The target is a tetratricopeptide repeat protein from Herbaspirillum.

Target sequence: MTPIHFGIRQFISSTFKTVTRVYRSRLQPKAQGINEPADIIEGKSVIDLSVTPLHGVENGEGMMENRTAEQWHNFALYLINQNDFENACQAFSCAISLAPSSHIYQNNYGQALDEIKKYEQALAAFDRSISLCPNYFHPWNNKAMTLVRMGRLSEAIRVYQKMADWDW

Starting nanobody, numbered sequentially along the chain: EVQLLESGGGLVQPGGSLRLSCAASGRTSSILSMAWFRQAPGKERELVSEINRDGSTHYADSVKGRFTISRDNSKNTLYLQMNSLKPEDTAVYYCNAVSLEDDDFVEYWGQGTLVTVSS

Modelled complex:
């Protein structure tokens, strides 16, 4: 990690602790378990694992032609677990085409895109997630982290400032 | 501490050019990035362009191909070359810097310089 990236991570960690403290004070403890400060410090993106793969994903014979949005999303999560981020992005795209109003799918799609360094597409997915559900914390944080990775520090700061001002 | 002073704004006709400057003074060695923002009347302040310490740049879609951000580190001066100006570029342009000071990020803003593109 370069000195510039280290300084950026310290800023994000400090601002994130403030935003996380406000966020946690307004929400129940189970919501706090979704996002860890240590992940931000280490520069990790956090995929929302509140939807886990179903057993049908591994036994998806006969279901491929008629997969539901949830089945596509679970298949994408399985592919994430196999470190197959390219195919996971395709599976997320299929889930989104069938359920375009899912803020969770958009967030997870954005995180998969970030993993394969398709940062502009990741930002678009996070913005869609925020538009669908502004009270959903993850895409705000993930957008800021992607902007940091792209070297767009002033924009990342504005995202965290909006998070700090948001009525959680 | 960092102080930012913008200059180079003015009145220009459509299709014209302007070069904005932002002189940074004070504790400039800790600056991580510098940027130009603009605010048109009745609009929210928006990013125009940003340049990082490593020289990497980013441009808003509305200005790509027309505006060029650059920095002269020996003079601690940020520039914005604005070509092919349009009436929609009319705004107050603000210089912004982000620095690392005593393990805290600190954001600095200039006072702004007005650019008017006559229709």
């Amino acid at each position: 990690m370069t000195p510039i990236h280290f300084g950026i991570r310290q800023f994000i960690s400090s601002t994130f602790k403030t935003v996380t403290r406000v966020y946690r004070s307004r929400l129940q403890p189970k919501a706090q378990g979704i996002n860890e400060p240590a992940d931000i410090i280490e520069g990790k993106s956090v995929i929302d694992l509140s939807v886990t793969p179903l057993h049908g994903v591994e036994n998806g014979e006969g279901m491929m032609e008629n997969r539901t949005a949830e089945q596509w999303h679970n298949f994408a999560l399985y592919l994430i677990n196999q470190n197959d981020f390219e195919n996971a992005c395709q599976a997320f795209s299929c889930a989104i085409s069938l359920a375009p109003s899912s803020h969770i799918y958009q967030n997870n799609y954005g995180q998969a895109l970030d993993e394969i360094k398709k940062y502009e597409q990741a930002l678009a997915a996070f913005d869609r997630s925020i538009s669908l559900c502004p009270n959903y914390f993850h895409p705000w944080n993930n957008k800021a982290m992607t902007l940091v990775r792209m070297g767009r520090l002033s924009e990342a700061i504005r995202v965290y400032q909006k998070m700090a001002d948001w009525d959680w | 501490e960092v102080q930012l002073l913008e200059s180079g704004g003015g009145l220009v006709q459509p299709g014209g050019s302007l070069r904005l400057s932002c002189a940074a003074s004070g504790r400039t060695s800790s600056i991580l990035s510098m940027a130009w923002f603009r605010q048109a009347p009745g609009k929210e302040r928006e990013l125009v362009s940003e340049i990082n310490r490593d020289g990497s740049t980013h441009y808003a879609d509305s200005v790509k191909g027309r505006f060029t951000i650059s920095r002269d580190n020996s003079k601690n001066t940020l520039y914005l070359q604005m070509n092919s100006l349009k009436p929609e570029d009319t705004a107050v342009y603000y210089c912004n810097a982000v620095s690392l000071e005593d393990d805290d990020f600190v954001e600095y803003w200039g006072q702004g310089t007005l650019v008017t593109v006559s229709s």

The structures and binding changes described here are computed predictions, not measurements.

## Mutant 1

A35H, in CDR1, is predicted to diminish binding. Neither the starting alanine nor the bulkier histidine gives a reliable placement on the target, so contacts cannot explain the difference. The starting design remains the incumbent.

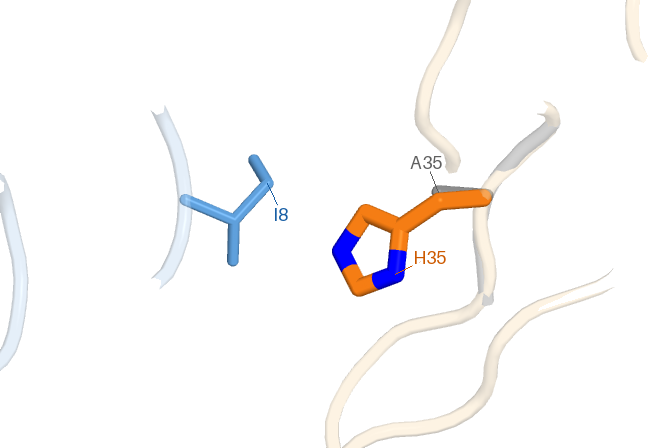
A35H near target Ile8, with the old side chain gray, the new one orange and the target blue. Here and below, any dashes link polar atoms that lie close in one sampled model; the description keeps to bonds found in a majority of the models.

## Mutant 2

D54Q+L100D+F105T is predicted to boost binding and becomes the incumbent. The nanobody now settles into a credible pose, although Gln54 in CDR2 and Asp100 in CDR3 find no lasting partner, and CDR3's Thr105 only grazes target Val19 and Ile157. These sparse contacts do not show which change matters.

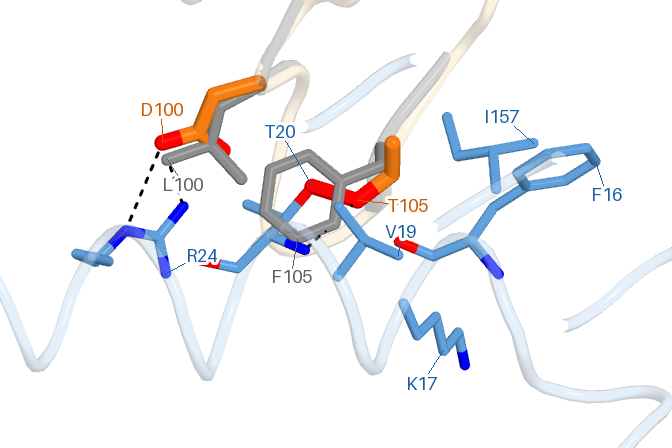
F105T and L100D with target Phe16, Val19, Thr20, Arg24 and Ile157.

## Mutant 3

L32F, in CDR1, is predicted to diminish binding sharply and is dropped. The binder's Leu32 rests against target Leu153, whereas phenylalanine leaves no dependable pose. The rigid ring may be too large for this hydrophobic contact.

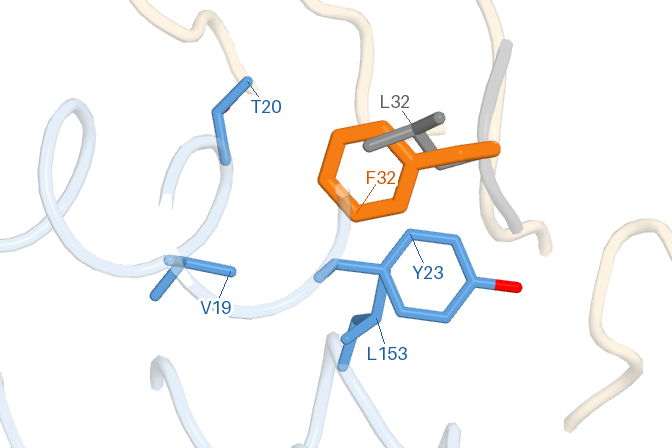
L32F with target Val19, Thr20, Tyr23 and Leu153.

## Mutant 4

A large predicted boost in binding follows from E50D, in CDR2, and it is kept. The binder's Glu50 touches target Arg152 and Ser154, hydrogen bonding to Ser154 and to the backbone of Leu153 and Ser154. The shorter Asp50 keeps only the Arg152 contact and, like glutamate, lies near the target's negative Glu155.

Losing hydrogen bonds hardly explains a gain. However, the pose shifts and binder Ser33 now meets target Leu153, so the shorter acid may let the whole nanobody seat better.

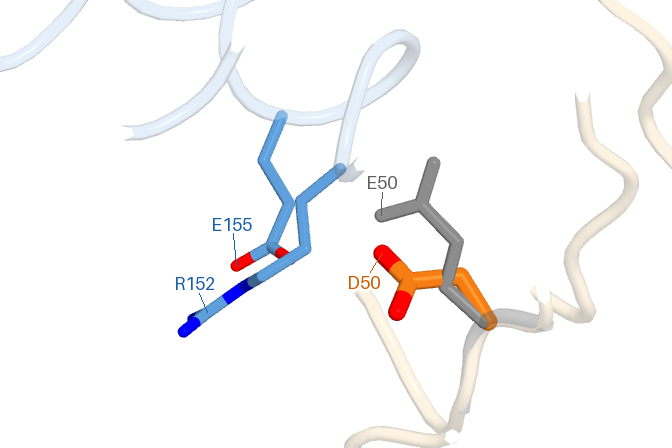
E50D with target Arg152 and Glu155.

## Mutant 5

D50I+T105S+Y108F is predicted to diminish binding greatly, and the incumbent stands. No reliable pose remains. In the incumbent, CDR3's Thr105 and Tyr108 have no stable contacts, while Asp50 touches target Arg152. Removing the acid beside that arginine is a plausible cause, though untested alone.

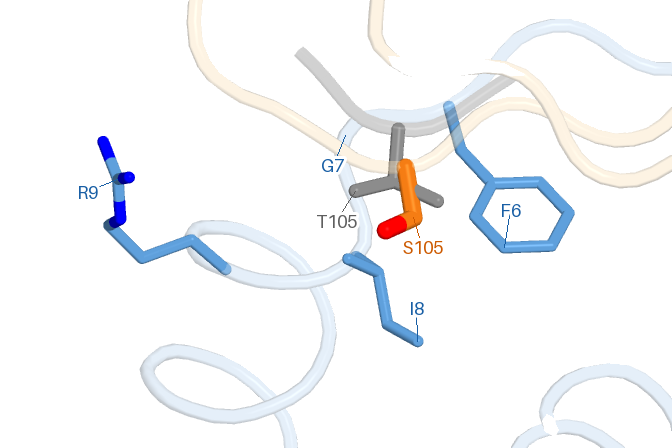
T105S with target Phe6, Gly7, Ile8 and Arg9.

## Mutant 6

With N96Y+V98F+D103E, all in CDR3, predicted binding diminishes steeply and the mutant is discarded. Binder Asn96 hydrogen bonds to target Ser154, and binder Val98 nestles against target Leu153, Ser154 and Ile157; binder Asp103 has no regular partner. The mutant has no well-defined placement, perhaps because two aromatic rings crowd a surface fitted by small side chains.

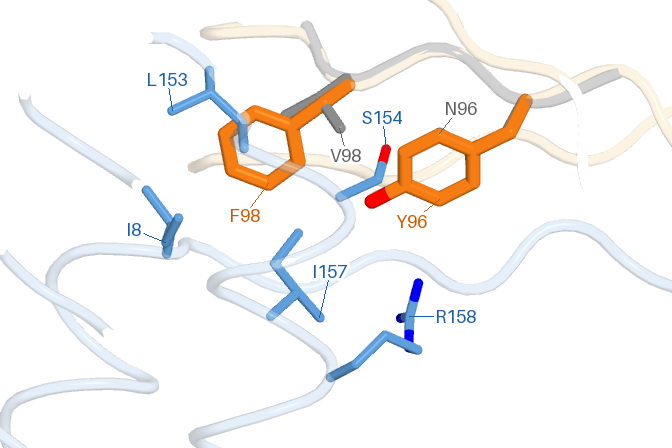
V98F and N96Y with target Leu153, Ser154, Ile157 and Arg158.

## Mutant 7

D104E, in CDR3, leaves predicted binding essentially unchanged and is not adopted. The longer acid just brushes target Thr20, where aspartate has no persistent contact, and binder Asp100 also comes against Thr20. These additions apparently count for little.

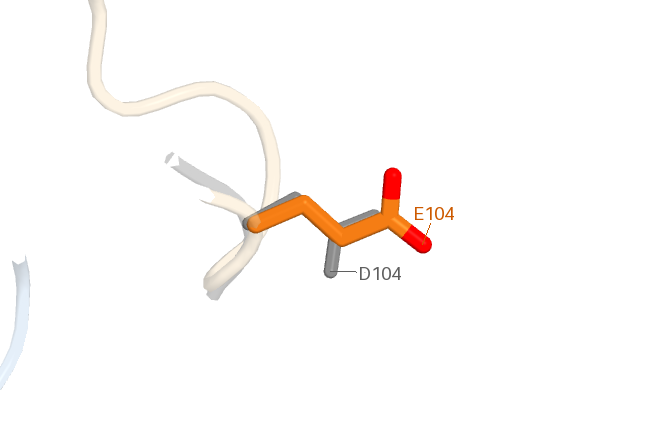
D104E, with no target residue close enough to be drawn.

## Mutant 8

S33M, in CDR1, is predicted to diminish binding severely, so the serine stays. It sits against target Leu153, and with methionine the pose becomes uncertain. A hydrophobic side chain might seem to suit a leucine neighbor, but there is probably too little room.

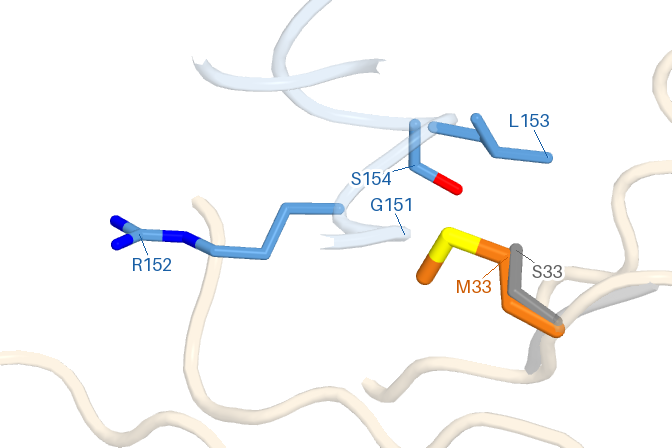
S33M with target Gly151, Arg152, Leu153 and Ser154.

## Mutant 9

Binding is predicted to diminish greatly with D104I+T105S+E107T, in CDR3, which is set aside. Of the three original residues, only Glu107 holds the target steadily, lying against Ile157 and forming a salt bridge with Arg158. Threonine lacks both its reach and its charge, which may explain why no clear pose survives, although the other changes could contribute.

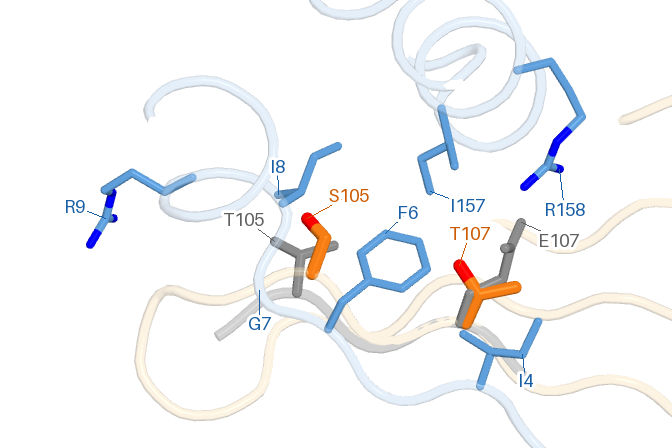
E107T and T105S with target Phe6, Ile8, Ile157 and Arg158.

## Mutant 10

H58Y+N96G+D103P is predicted to diminish binding heavily and is not retained. CDR2's His58 lies against target Arg152 and hydrogen bonds to it, while CDR3's Asn96 bonds to target Ser154. The mutant replaces both, adds a backbone-restricting proline to CDR3, and cannot be placed reliably. Any of the three could be responsible.

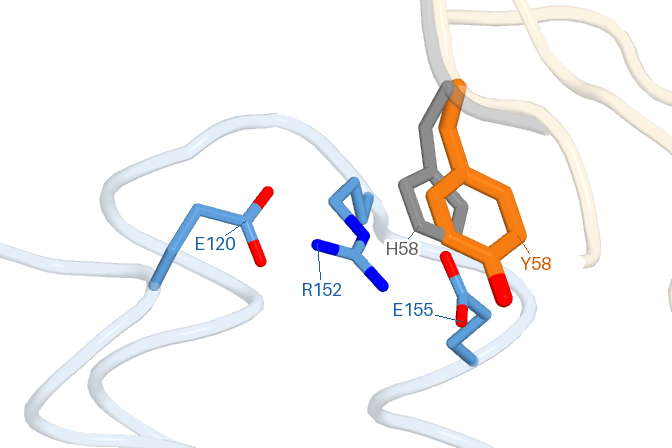
H58Y with target Glu120, Arg152 and Glu155.

## Mutant 11

For D103Y+D104V+Y108F, the prediction is greatly diminished binding, and the incumbent holds. None of these CDR3 positions has a lasting target contact beforehand, so contacts do not explain the loss of a clear pose. Swapping two acids for hydrophobic residues might alter the loop's shape or its attraction to target arginines.

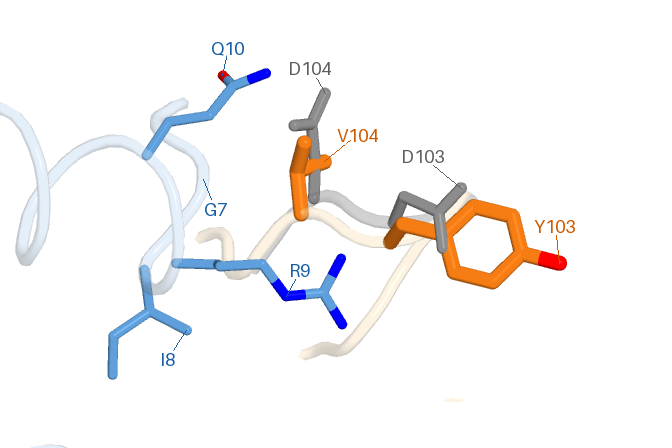
D104V and D103Y with target Gly7, Ile8, Arg9 and Gln10.

## Mutant 12

Y108F alone makes no appreciable difference to predicted binding and is not carried forward. Neither ring engages the target consistently, so the hydroxyl appears dispensable. This points toward the other changes as the trouble in mutants 5 and 11.

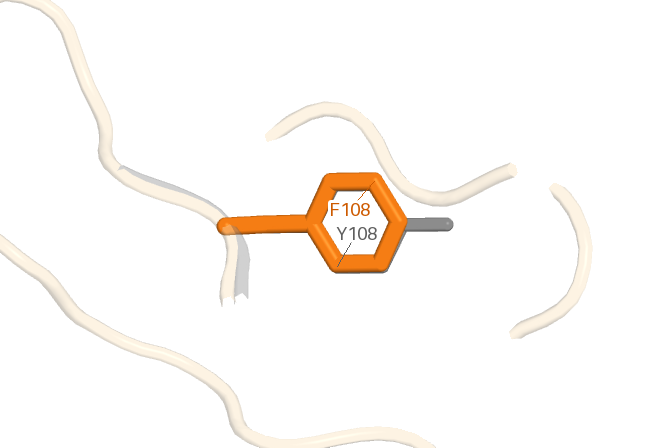
Y108F, with no target residue within drawing range.

## Mutant 13

L32P+N52H+Y108L is predicted to diminish binding drastically and is dropped. In the incumbent, binder Leu32 meets target Leu153, and CDR2's Asn52 touches target Gly151 while hydrogen bonding to the Met150 backbone. The mutant has no trustworthy pose. Proline may distort CDR1, or histidine may fit poorly against the target's loop, but the changes cannot be separated.

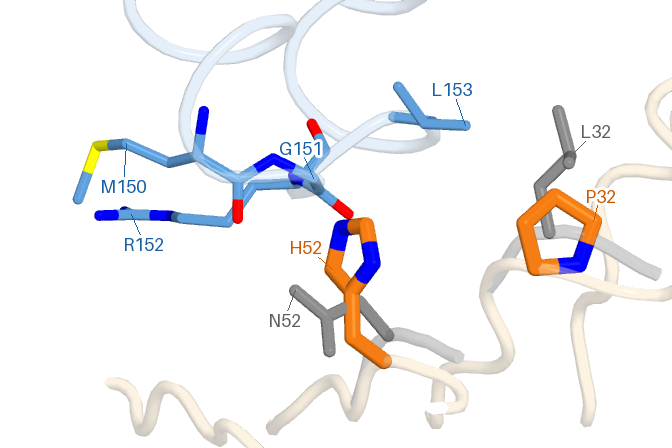
N52H and L32P with target Met150, Gly151, Arg152 and Leu153.

## Mutant 14

L32V+D104E+T105L is predicted to boost binding and takes over as the incumbent. Binder residue 32 moves from target Leu153 to Tyr23. Previously without stable partners, binder residues 104 and 105 now engage: Glu104 touches target Thr20, and Leu105 lies across target Val19, Thr20 and Tyr23, with a backbone hydrogen bond to Thr20. Binder Glu101 gains a backbone hydrogen bond to target Arg24.

Leucine plausibly suits this largely nonpolar helix face. D104E alone was neutral, which suggests a role for the other two changes without isolating either.

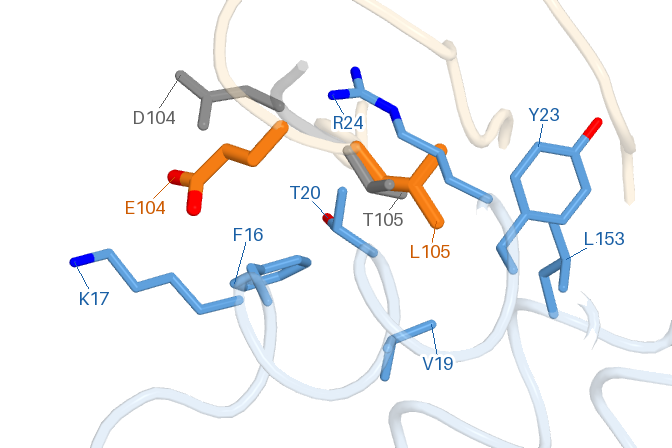
T105L and D104E with target Val19, Thr20, Tyr23 and Arg24.

## Mutant 15

V32L+D50E+D100L, restoring three starting residues, is predicted to diminish binding greatly and is not kept. Binder Leu32 returns to target Leu153, and binder Glu50 regains its hydrogen bonds to target Leu153 and Ser154. Binder Asp100 had touched target Tyr23 and formed a salt bridge with Arg24; Leu100 touches target Gly7 instead.

The binder also loses the contacts of Glu101, Glu104 and Leu105 with target Arg24, Thr20 and Val19, respectively. Bonds regained around residue 50 apparently cannot offset a loosened hold on this helix.

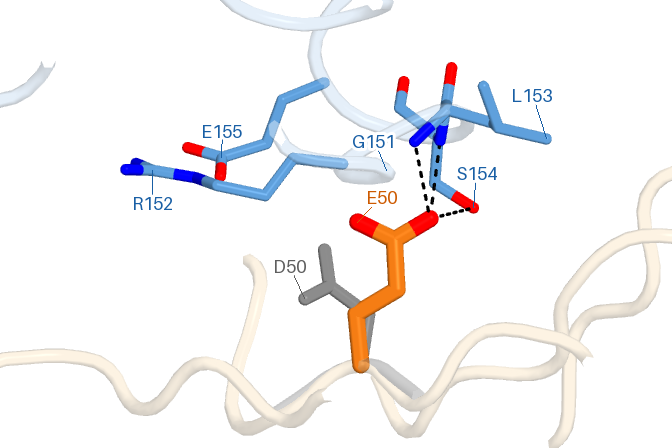
D50E with target Arg152, Leu153, Ser154 and Glu155.

## What the target wants

The best design is mutant 14, carrying L32V+E50D+D54Q+L100D+D104E+F105L. It is predicted to bind far better than the start, with moderate confidence in the modelled interface.

Final sequence: EVQLLESGGGLVQPGGSLRLSCAASGRTSSIVSMAWFRQAPGKERELVSDINRQGSTHYADSVKGRFTISRDNSKNTLYLQMNSLKPEDTAVYYCNAVSDEDDELVEYWGQGTLVTVSS

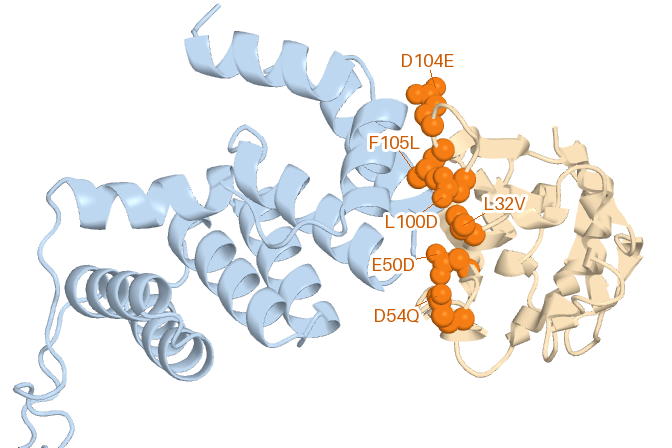
The final complex, with the target pale blue, the binder pale orange and side chains that differ from the start as orange spheres.

The predictions favor a binder that spans two target patches. On the helix from Phe16 to Arg24, they favor aliphatic side chains at binder positions 32 and 105, with Asp100 pairing with target Arg24.

On the stretch from Gly151 to Arg158, they favor compact binder residues: Asp50 and His58 at target Arg152, Asn52 at Gly151, Asn96 bonding to Ser154, and Val98 against Leu153. Binder Glu107 links the patches, touching target Phe16 and Ile157 and pairing with Arg158, while framework Phe37 and Leu47 add packing. Many of these preferences rest on contacts or combined changes alone.

The clearest things to avoid are phenylalanine at binder position 32, methionine at 33 and the longer glutamate at 50, even though that glutamate offers more hydrogen bonds.